Interviewer: Which residue stands out at this site?

Designer: A phenylalanine on a helix of the target, a DUF2383 domain-containing protein, in a hydrophobic patch bordered by charges. All structures and binding effects here are computed, not measured.

Interviewer: The target sequence is: MDQNLPAALLRRIEELVDASYSGRDELYAAADQLTQEDHRQICQRLADQLANHATELQQLLLINEQVPVEPLDLYEIAERFFEIAKARDGEFGVLKTAEECEKVVRERLEEVIQEANEGDTHSLLERQRNDVVFGEQVLRSMRIASDGETAKLDE

The starting minibinder, 65 residues long, is: MIKEELEEFESDPFLVYRAVREIARETGDVRRTADVLGDAYERVLDDGPVSDEDARELVLSLLER

This is the structural model for those sequences.
Amino acid sequence: MDQNLPAALLRRIEELVDASYSGRDELYAAADQLTQEDHRQICQRLADQLANHATELQQLLLINEQVPVEPLDLYEIAERFFEIAKARDGEFGVLKTAEECEKVVRERLEEVIQEANEGDTHSLLERQRNDVVFGEQVLRSMRIASDGETAKLDE
Amino acid sequence: MIKEELEEFESDPFLVYRAVREIARETGDVRRTADVLGDAYERVLDDGPVSDEDARELVLSLLER
């Protein structure tokens, strides 16, 4: 892992830790609003992946002598947001909102990648970005399949 | 050919969500900001397109009530 990273880059990495934890909470909140078990498990796995991304970035910060990021617990806000998405547009709305949450994380990663010199940190961020791109694609496929469905039995 | 469209700002519930999250981060009061999220969201849907700055001002105004 790289040491002695520039202070400006370290601040960006701290922001990515926070964005990754936020995305984790958002994907867990999405899973809680879905009824189809495979959709729930997919969102939970995507949340776990973002938690792992945050852990990797925290390890990088520690090697660069930074204090680990202490995330504020924003889960209640994510939970409320997905309750609203579900109430407005059903599970299609939940999946669309989850896809947008991944897109935000991807865009943050892409910004930081452009600021990182080639090396281990750049490679780590690229891998994390690719993971998020794949998650976006999975959620998009689930959303598109959901759009083709009509009334469901209330049971 | 480039379409000449009026600048359209779609109502974006994500703008409100981002504003609530940022204000919760700044103030540390997650419960209060979560409480206003639904009202803020409905106001954005009723009033049409907003910016991030407009969403922030809306959320702050609801918190002052």

How do they meet?

Designer: The binder's first helix sets Pro13, Phe14 and Tyr17 against that phenylalanine, Phe81, while Arg21 and Arg25 pair with target Glu26 and Asp18. Its second helix runs along the target from Leu74 to Arg88.

Interviewer: Which way do the binder changes Glu7 to Ser, Pro13 to Gly and Thr33 to Leu push binding?

Designer: Upward, in the prediction, making this mutant the current lead. Gly13 only grazes target Phe81, loop position 7 stays free, and position 33 in the second helix still just brushes target Ile77. Binder Tyr41 gains a hydrogen bond to target Arg88, but no single change can take the credit.

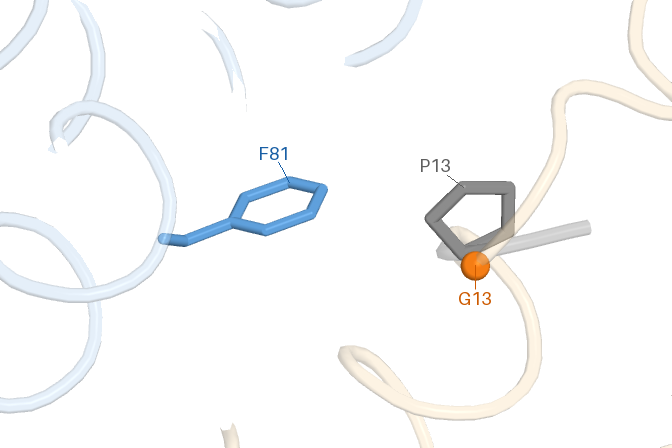
Pro13 to Gly beside target Phe81, with the old side chain gray, the new orange and target residues blue. Here and below, any dashes link polar atoms that lie close in one sampled model; the text follows the consensus of the predictions, so the two can differ.

Interviewer: With Ala34 to Leu, Asp35 to Glu and Pro49 to Ile, does it bind less well?

Designer: Yes, less well by prediction, so the lead stays. In the second helix, Ala34 rests on target Glu76 and Ile77, and leucine also reaches Arg80. However, binder Val30 leaves target Leu74, and hydrogen bonds to target Ser22 and Arg88 disappear. Positions 35 and 49 make no lasting contact.

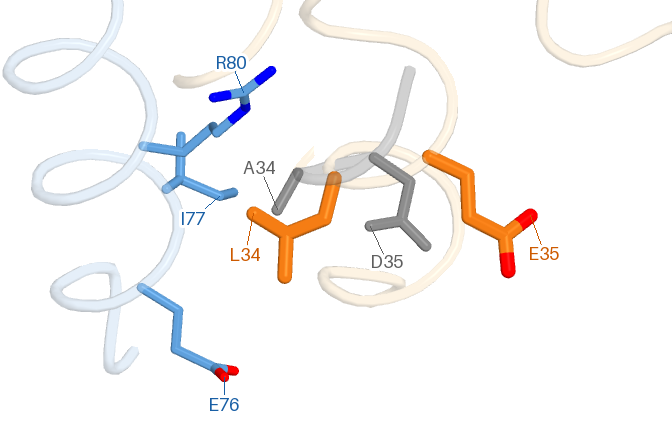
Ala34 to Leu and Asp35 to Glu, with target Glu76, Ile77 and Arg80.

Interviewer: Do Ile2 to Ser, Glu4 to Ile and Pro49 to Ile make a stronger binder?

Designer: Yes, it is predicted stronger and becomes the lead. These loop positions have no stable target contact before or after. Binder Arg25 settles against target Leu74 and Tyr41 loses its hydrogen bond, which leaves the gain unexplained.

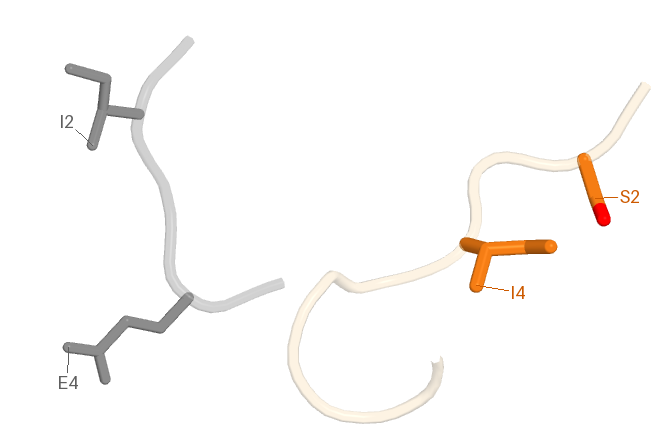
Ile2 to Ser and Glu4 to Ile, with the old binder laid onto the new pose and no target residue close enough to draw.

Interviewer: Suppose I claim that Ala34 to Leu with Val44 to Ala beats the current lead. Do you agree?

Designer: I disagree; predicted binding is worse. Position 44 in the second helix stays off the target. Leu34 again reaches target Arg80, while binder Val30 and Arg31 lose their packing on target Leu74 and Glu76. The bulk may prop the helix away.

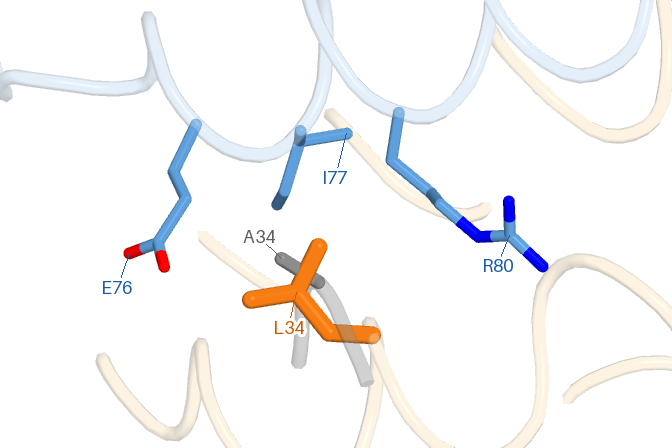
Ala34 to Leu, with target Glu76, Ile77 and Arg80.

Interviewer: Where do Val16 to Ala and Leu45 to Glu send binding?

Designer: Upward, as modelled, and both join the lead. Leu45, in the second helix, hardly met target Arg88, whereas glutamate forms a salt bridge with it. Binder Tyr41 regains its hydrogen bond there, and Arg21 bridges to target Glu26. Charge pairing plausibly helps, though Ala16, in the first helix and off the target, may contribute.

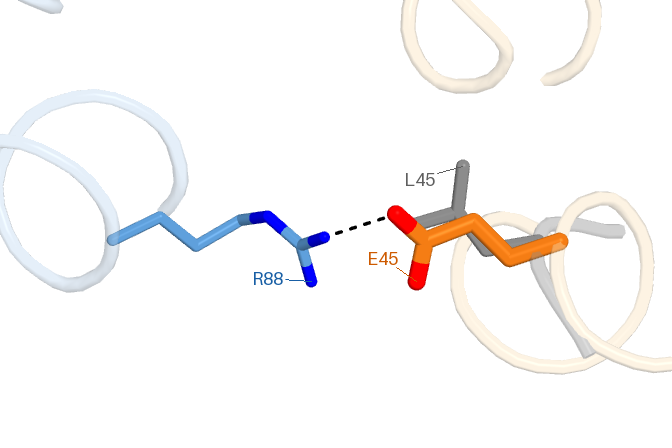
Leu45 to Glu, with target Arg88.

Interviewer: Do Ser11 to Asn, Val20 to Ile and Glu45 to Met weaken binding?

Designer: Yes, the predicted loss is large. Neutral methionine cannot keep the salt bridge to target Arg88, a likely cause. Loop position 11 still skims target Glu100 and position 20 in the first helix still rests on target Ile77, but neither change can be ruled out.

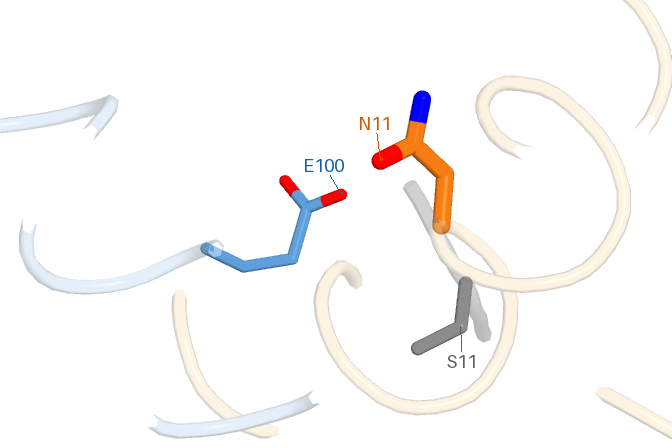
Ser11 to Asn, with target Glu100.

Interviewer: Is the mutant with Ser7 to Ala and Ala34 to Ile stronger?

Designer: No, it is predicted to be far weaker. Position 7 remains free. Like leucine, Ile34 adds contact with target Arg80 while binder Val30 loses target Leu74, suggesting too little room for it.

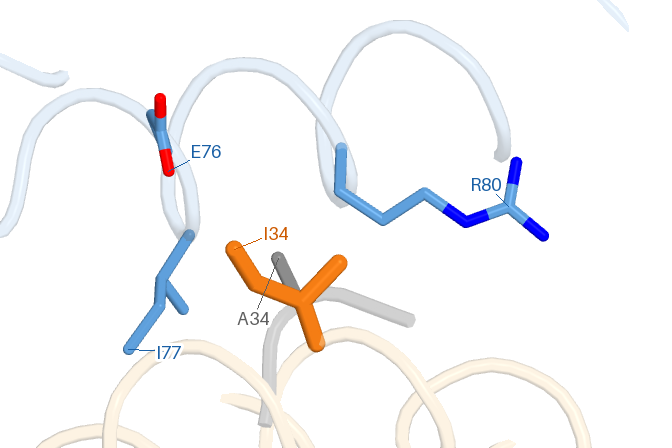
Ala34 to Ile, with target Glu76, Ile77 and Arg80.

Interviewer: My claim is that Glu10 to Gly, Tyr17 to Gly and Arg31 to Lys improve the lead. Agreed?

Designer: No; computed binding is far worse. Tyr17 hydrogen-bonds to target Glu26 and lies against Ile77, Ala78 and Phe81. Glycine keeps only a faint touch on Phe81, and the pose shifts, probably for want of that ring. Loop position 10 loses a marginal contact with target Glu100, while position 31 still grazes target Glu76.

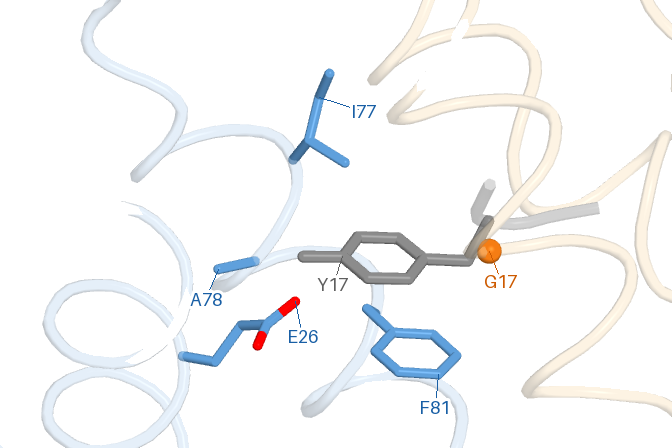
Tyr17 to Gly, with target Glu26, Ile77, Ala78 and Phe81.

Interviewer: In which direction do Ser7 to Glu, Leu33 to Thr and Ala34 to Leu move binding?

Designer: Sharply downward, by prediction. Once more Leu34 reaches target Arg80 and binder Val30 loses target Leu74. The other changes restore starting residues without altering their contacts, so any part they play is unexplained.

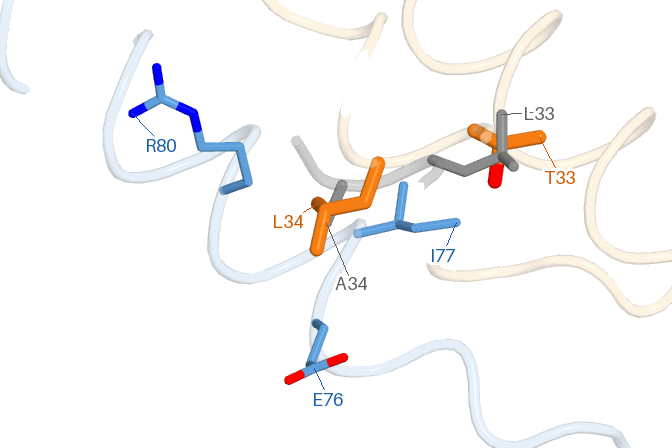
Ala34 to Leu and Leu33 to Thr, with target Glu76, Ile77 and Arg80.

Interviewer: Does a mutant with Ser7 to Thr, Arg21 to Ser and Gly38 to Asn bind less well?

Designer: No, it is expected to bind about as well, and the lead stays. Ser21 gives up the salt bridge to target Glu26 and most contact with Leu74. Asn38, in the second helix, nestles against target Ile84, which glycine only brushed, and Thr7 stays free. Either that bridge is dispensable or the other changes compensate.

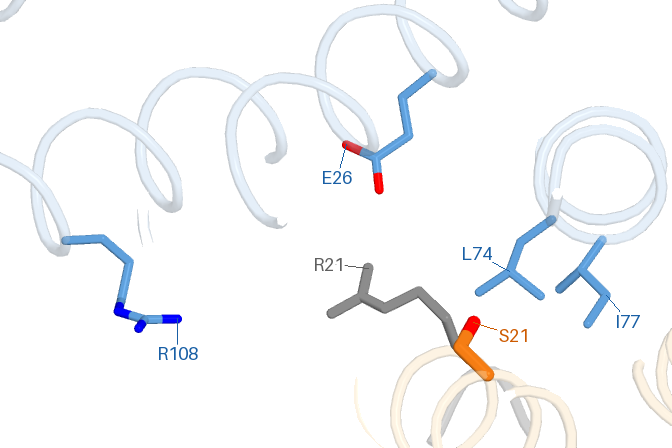
Arg21 to Ser, with target Glu26, Leu74, Ile77 and Arg108.

Interviewer: Do Leu33 to Phe and Ala34 to Val give a stronger binder?

Designer: No, a much weaker one in the prediction. Phe33 grazes target Ile77 as leucine did. Val34 reaches target Arg80, and binder Val30 again parts from target Leu74, so even valine may be too big.

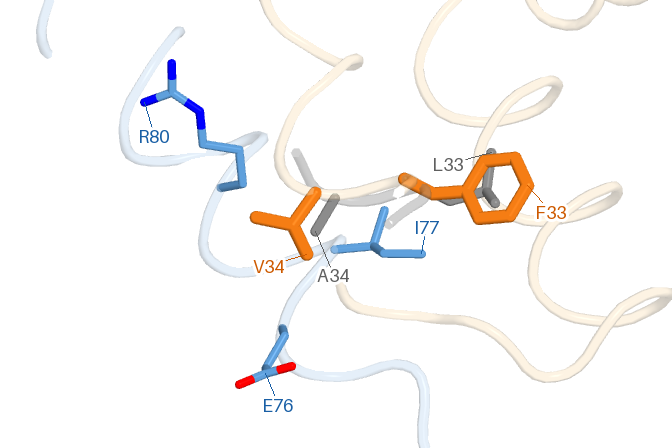
Ala34 to Val and Leu33 to Phe, with target Glu76, Ile77 and Arg80.

Interviewer: Agree or disagree: Phe14 to Pro, Tyr17 to His and Gly38 to Ser make a better binder.

Designer: Disagree; it is predicted far worse, with no reliable placement from which to read contacts. In the lead, Phe14 lies on target Phe81, Glu100 and Cys101. Proline removes that aromatic ring and may distort the helix, while histidine may not span the space tyrosine filled.

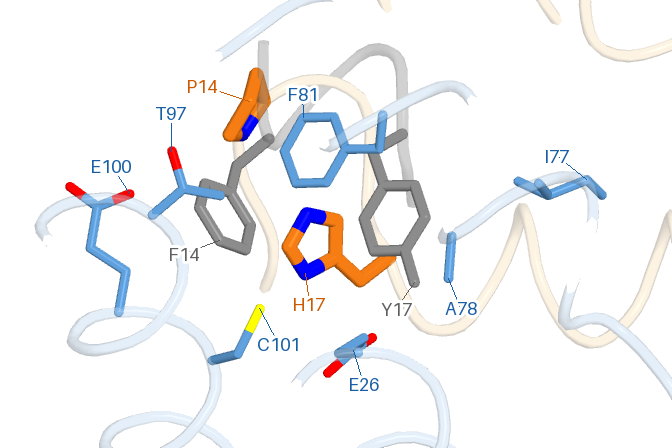
Phe14 to Pro and Tyr17 to His laid onto the earlier pose, with target residues including Glu26, Phe81 and Glu100.

Interviewer: Which way does binding go with Tyr17 to Phe and Arg25 to Tyr?

Designer: Steeply downward, as computed. Phe17 keeps most of the packing but lacks the hydroxyl that bonds to target Glu26. Tyr25 trades the salt bridge with target Asp18 for a bond to its backbone and broader packing. Either lost polar interaction could be responsible.

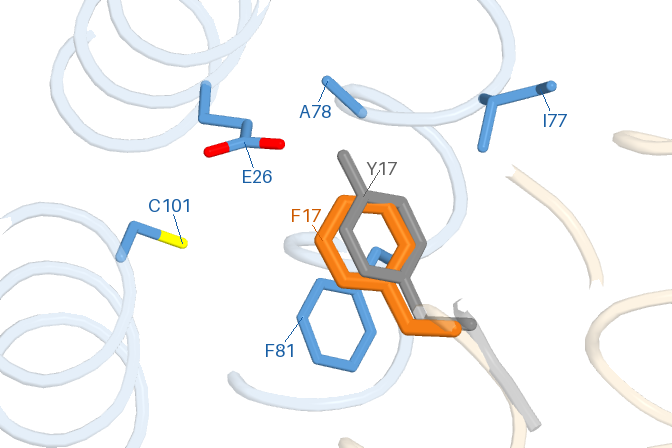
Tyr17 to Phe, with target Glu26, Ile77, Ala78, Phe81 and Cys101.

Interviewer: Is binding poorer with Phe14 to Ser, Arg21 to Lys and Glu45 to Asp?

Designer: Yes, far poorer by prediction. Ser14 loses all the ring's packing, and the shorter Asp45 scarcely reaches target Arg88. Lys21 preserves the bridge to target Glu26, so the other two look likelier causes.

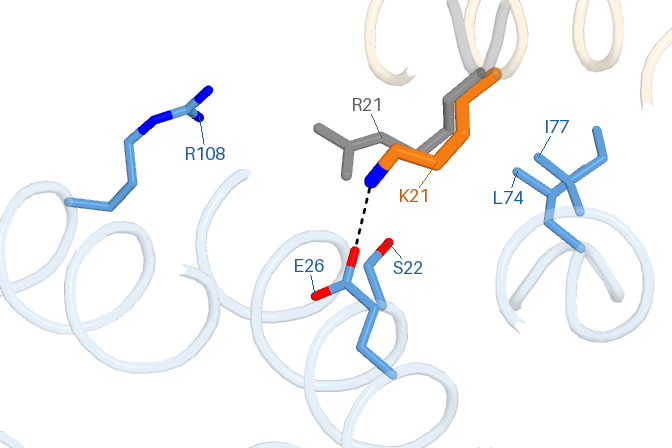
Arg21 to Lys, with target Ser22, Glu26, Leu74, Ile77 and Arg108.

Interviewer: Is a mutant carrying Phe14 to Tyr, Tyr17 to Met and Ala24 to Gln stronger?

Designer: No, it is modelled as far weaker, and its position is too uncertain for contacts to explain why. Methionine lacks tyrosine's ring and hydroxyl, Tyr14 adds a polar group, and glutamine adds bulk where the first helix skimmed target Leu74 and Ile77. Any might spoil the fit.

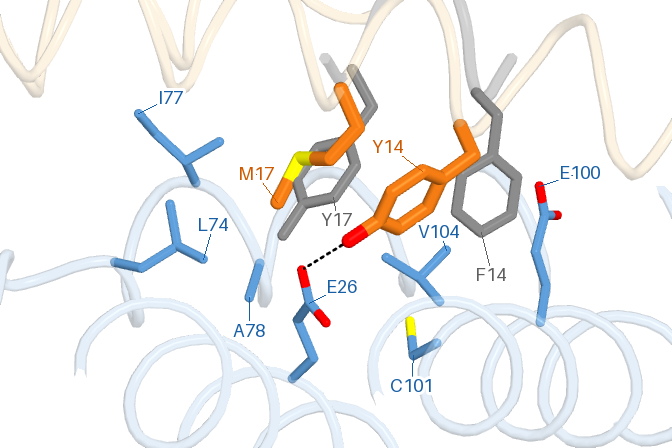
Phe14 to Tyr and Tyr17 to Met, with target residues including Glu26, Ile77, Glu100 and Cys101.

Interviewer: Say I claim Tyr17 to Trp with Glu45 to Asp betters the current lead.

Designer: I disagree; predicted binding is far worse. Yet Trp17 keeps tyrosine's partners, including the hydrogen bond to target Glu26, and Asp45 does bridge to target Arg88 here. Packing on target Leu72 and Leu74 is lost, as is binder Tyr41's hydrogen bond, so the bigger ring or shorter acid may unsettle the wider interface.

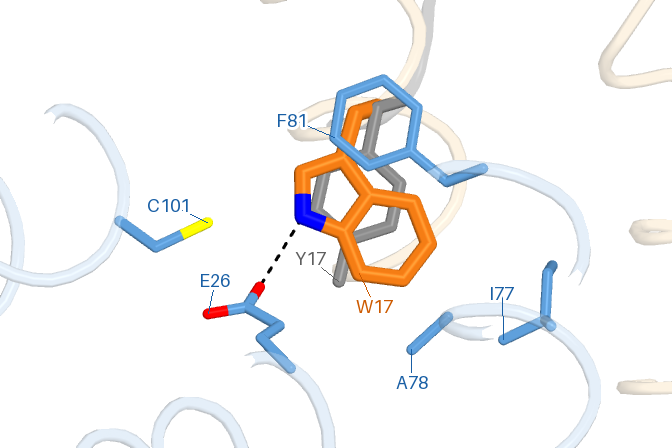
Tyr17 to Trp, with target Glu26, Ile77, Ala78, Phe81 and Cys101.

Interviewer: Where do Phe9 to Asp, Arg31 to Glu and Ala34 to Leu push binding?

Designer: Far downward, in the prediction. Loop residue Phe9 lay against target Glu99 and Glu100; aspartate loses that packing and may be repelled. Glu31 drops the slight contact with target Glu76, another acid. Leu34 again reaches target Arg80 as binder Val30 leaves target Leu74.

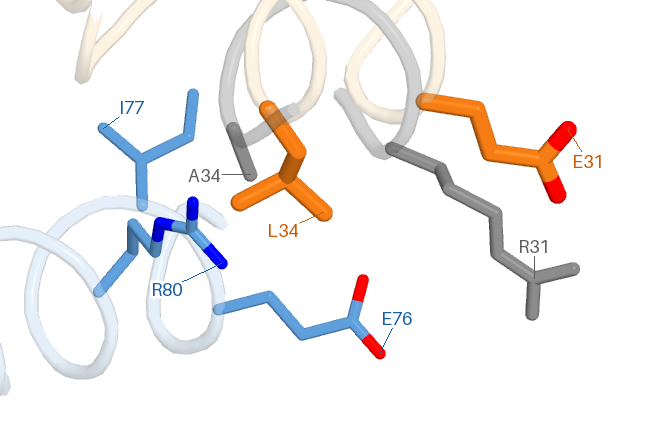
Ala34 to Leu and Arg31 to Glu, with target Glu76, Ile77 and Arg80.

Interviewer: Do Phe9 to Gln, Leu37 to Gln and Gly38 to Lys strengthen it?

Designer: No, expected binding is much weaker. Leu37, in the second helix, covered target Arg80, Phe81 and Ile84. Glutamine bonds to the backbone of target Ile77 but abandons Phe81 and Ile84. Gln9 loses its hold, and Lys38 merely brushes Ile84. New hydrogen bonds apparently fail to repay the lost packing.

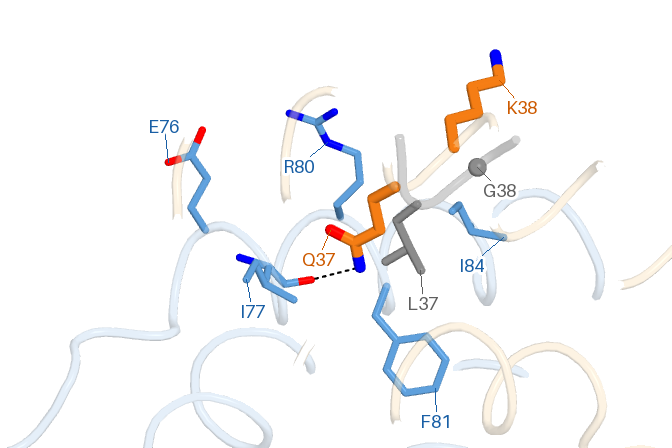
Leu37 to Gln and Gly38 to Lys, with target Glu76, Ile77, Arg80, Phe81 and Ile84.

Interviewer: Which design comes out best?

Designer: The lead carrying Ser2, Ile4, Ser7, Gly13, Ala16, Leu33, Glu45 and Ile49. It is predicted to bind far better than the start, with a confidently modelled interface. Its sequence is: MSKIELSEFESDGFLAYRAVREIARETGDVRRLADVLGDAYERVEDDGIVSDEDARELVLSLLER

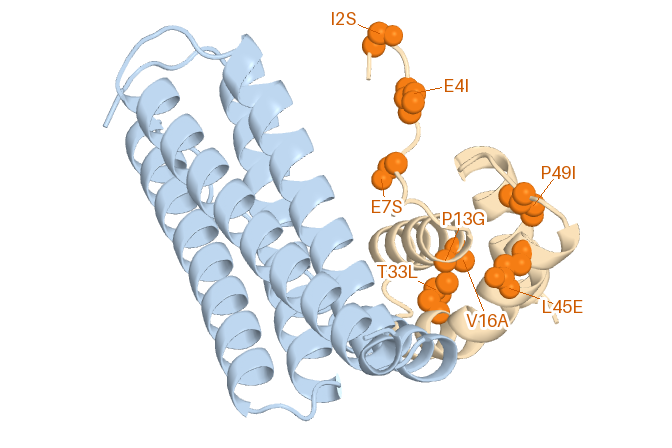
The final complex, target pale blue and binder pale orange, with side chains that differ from the start as orange spheres.

Interviewer: So what does this target want from a binder?

Designer: The changes came in groups, so individual roles are inferred. The predictions favor covering target Phe81 with Phe14, Tyr17 and Leu37, with tyrosine offering both a ring and a hydroxyl for target Glu26. They retain Val20 and Val30 on target Ile77, and the Phe9 ring against target Glu99 and Glu100. At the edges they favor opposite charges: Glu45, beside Tyr41, for target Arg88, and Arg25 for target Asp18. Binder Arg21 looks more negotiable.

They also favor keeping binder position 34 as small as alanine, since every mutant enlarging it fares worse. Avoid bulk there, replacements for Phe14 or Tyr17, polar side chains at 9 or 37, and a neutral or shorter residue at 45.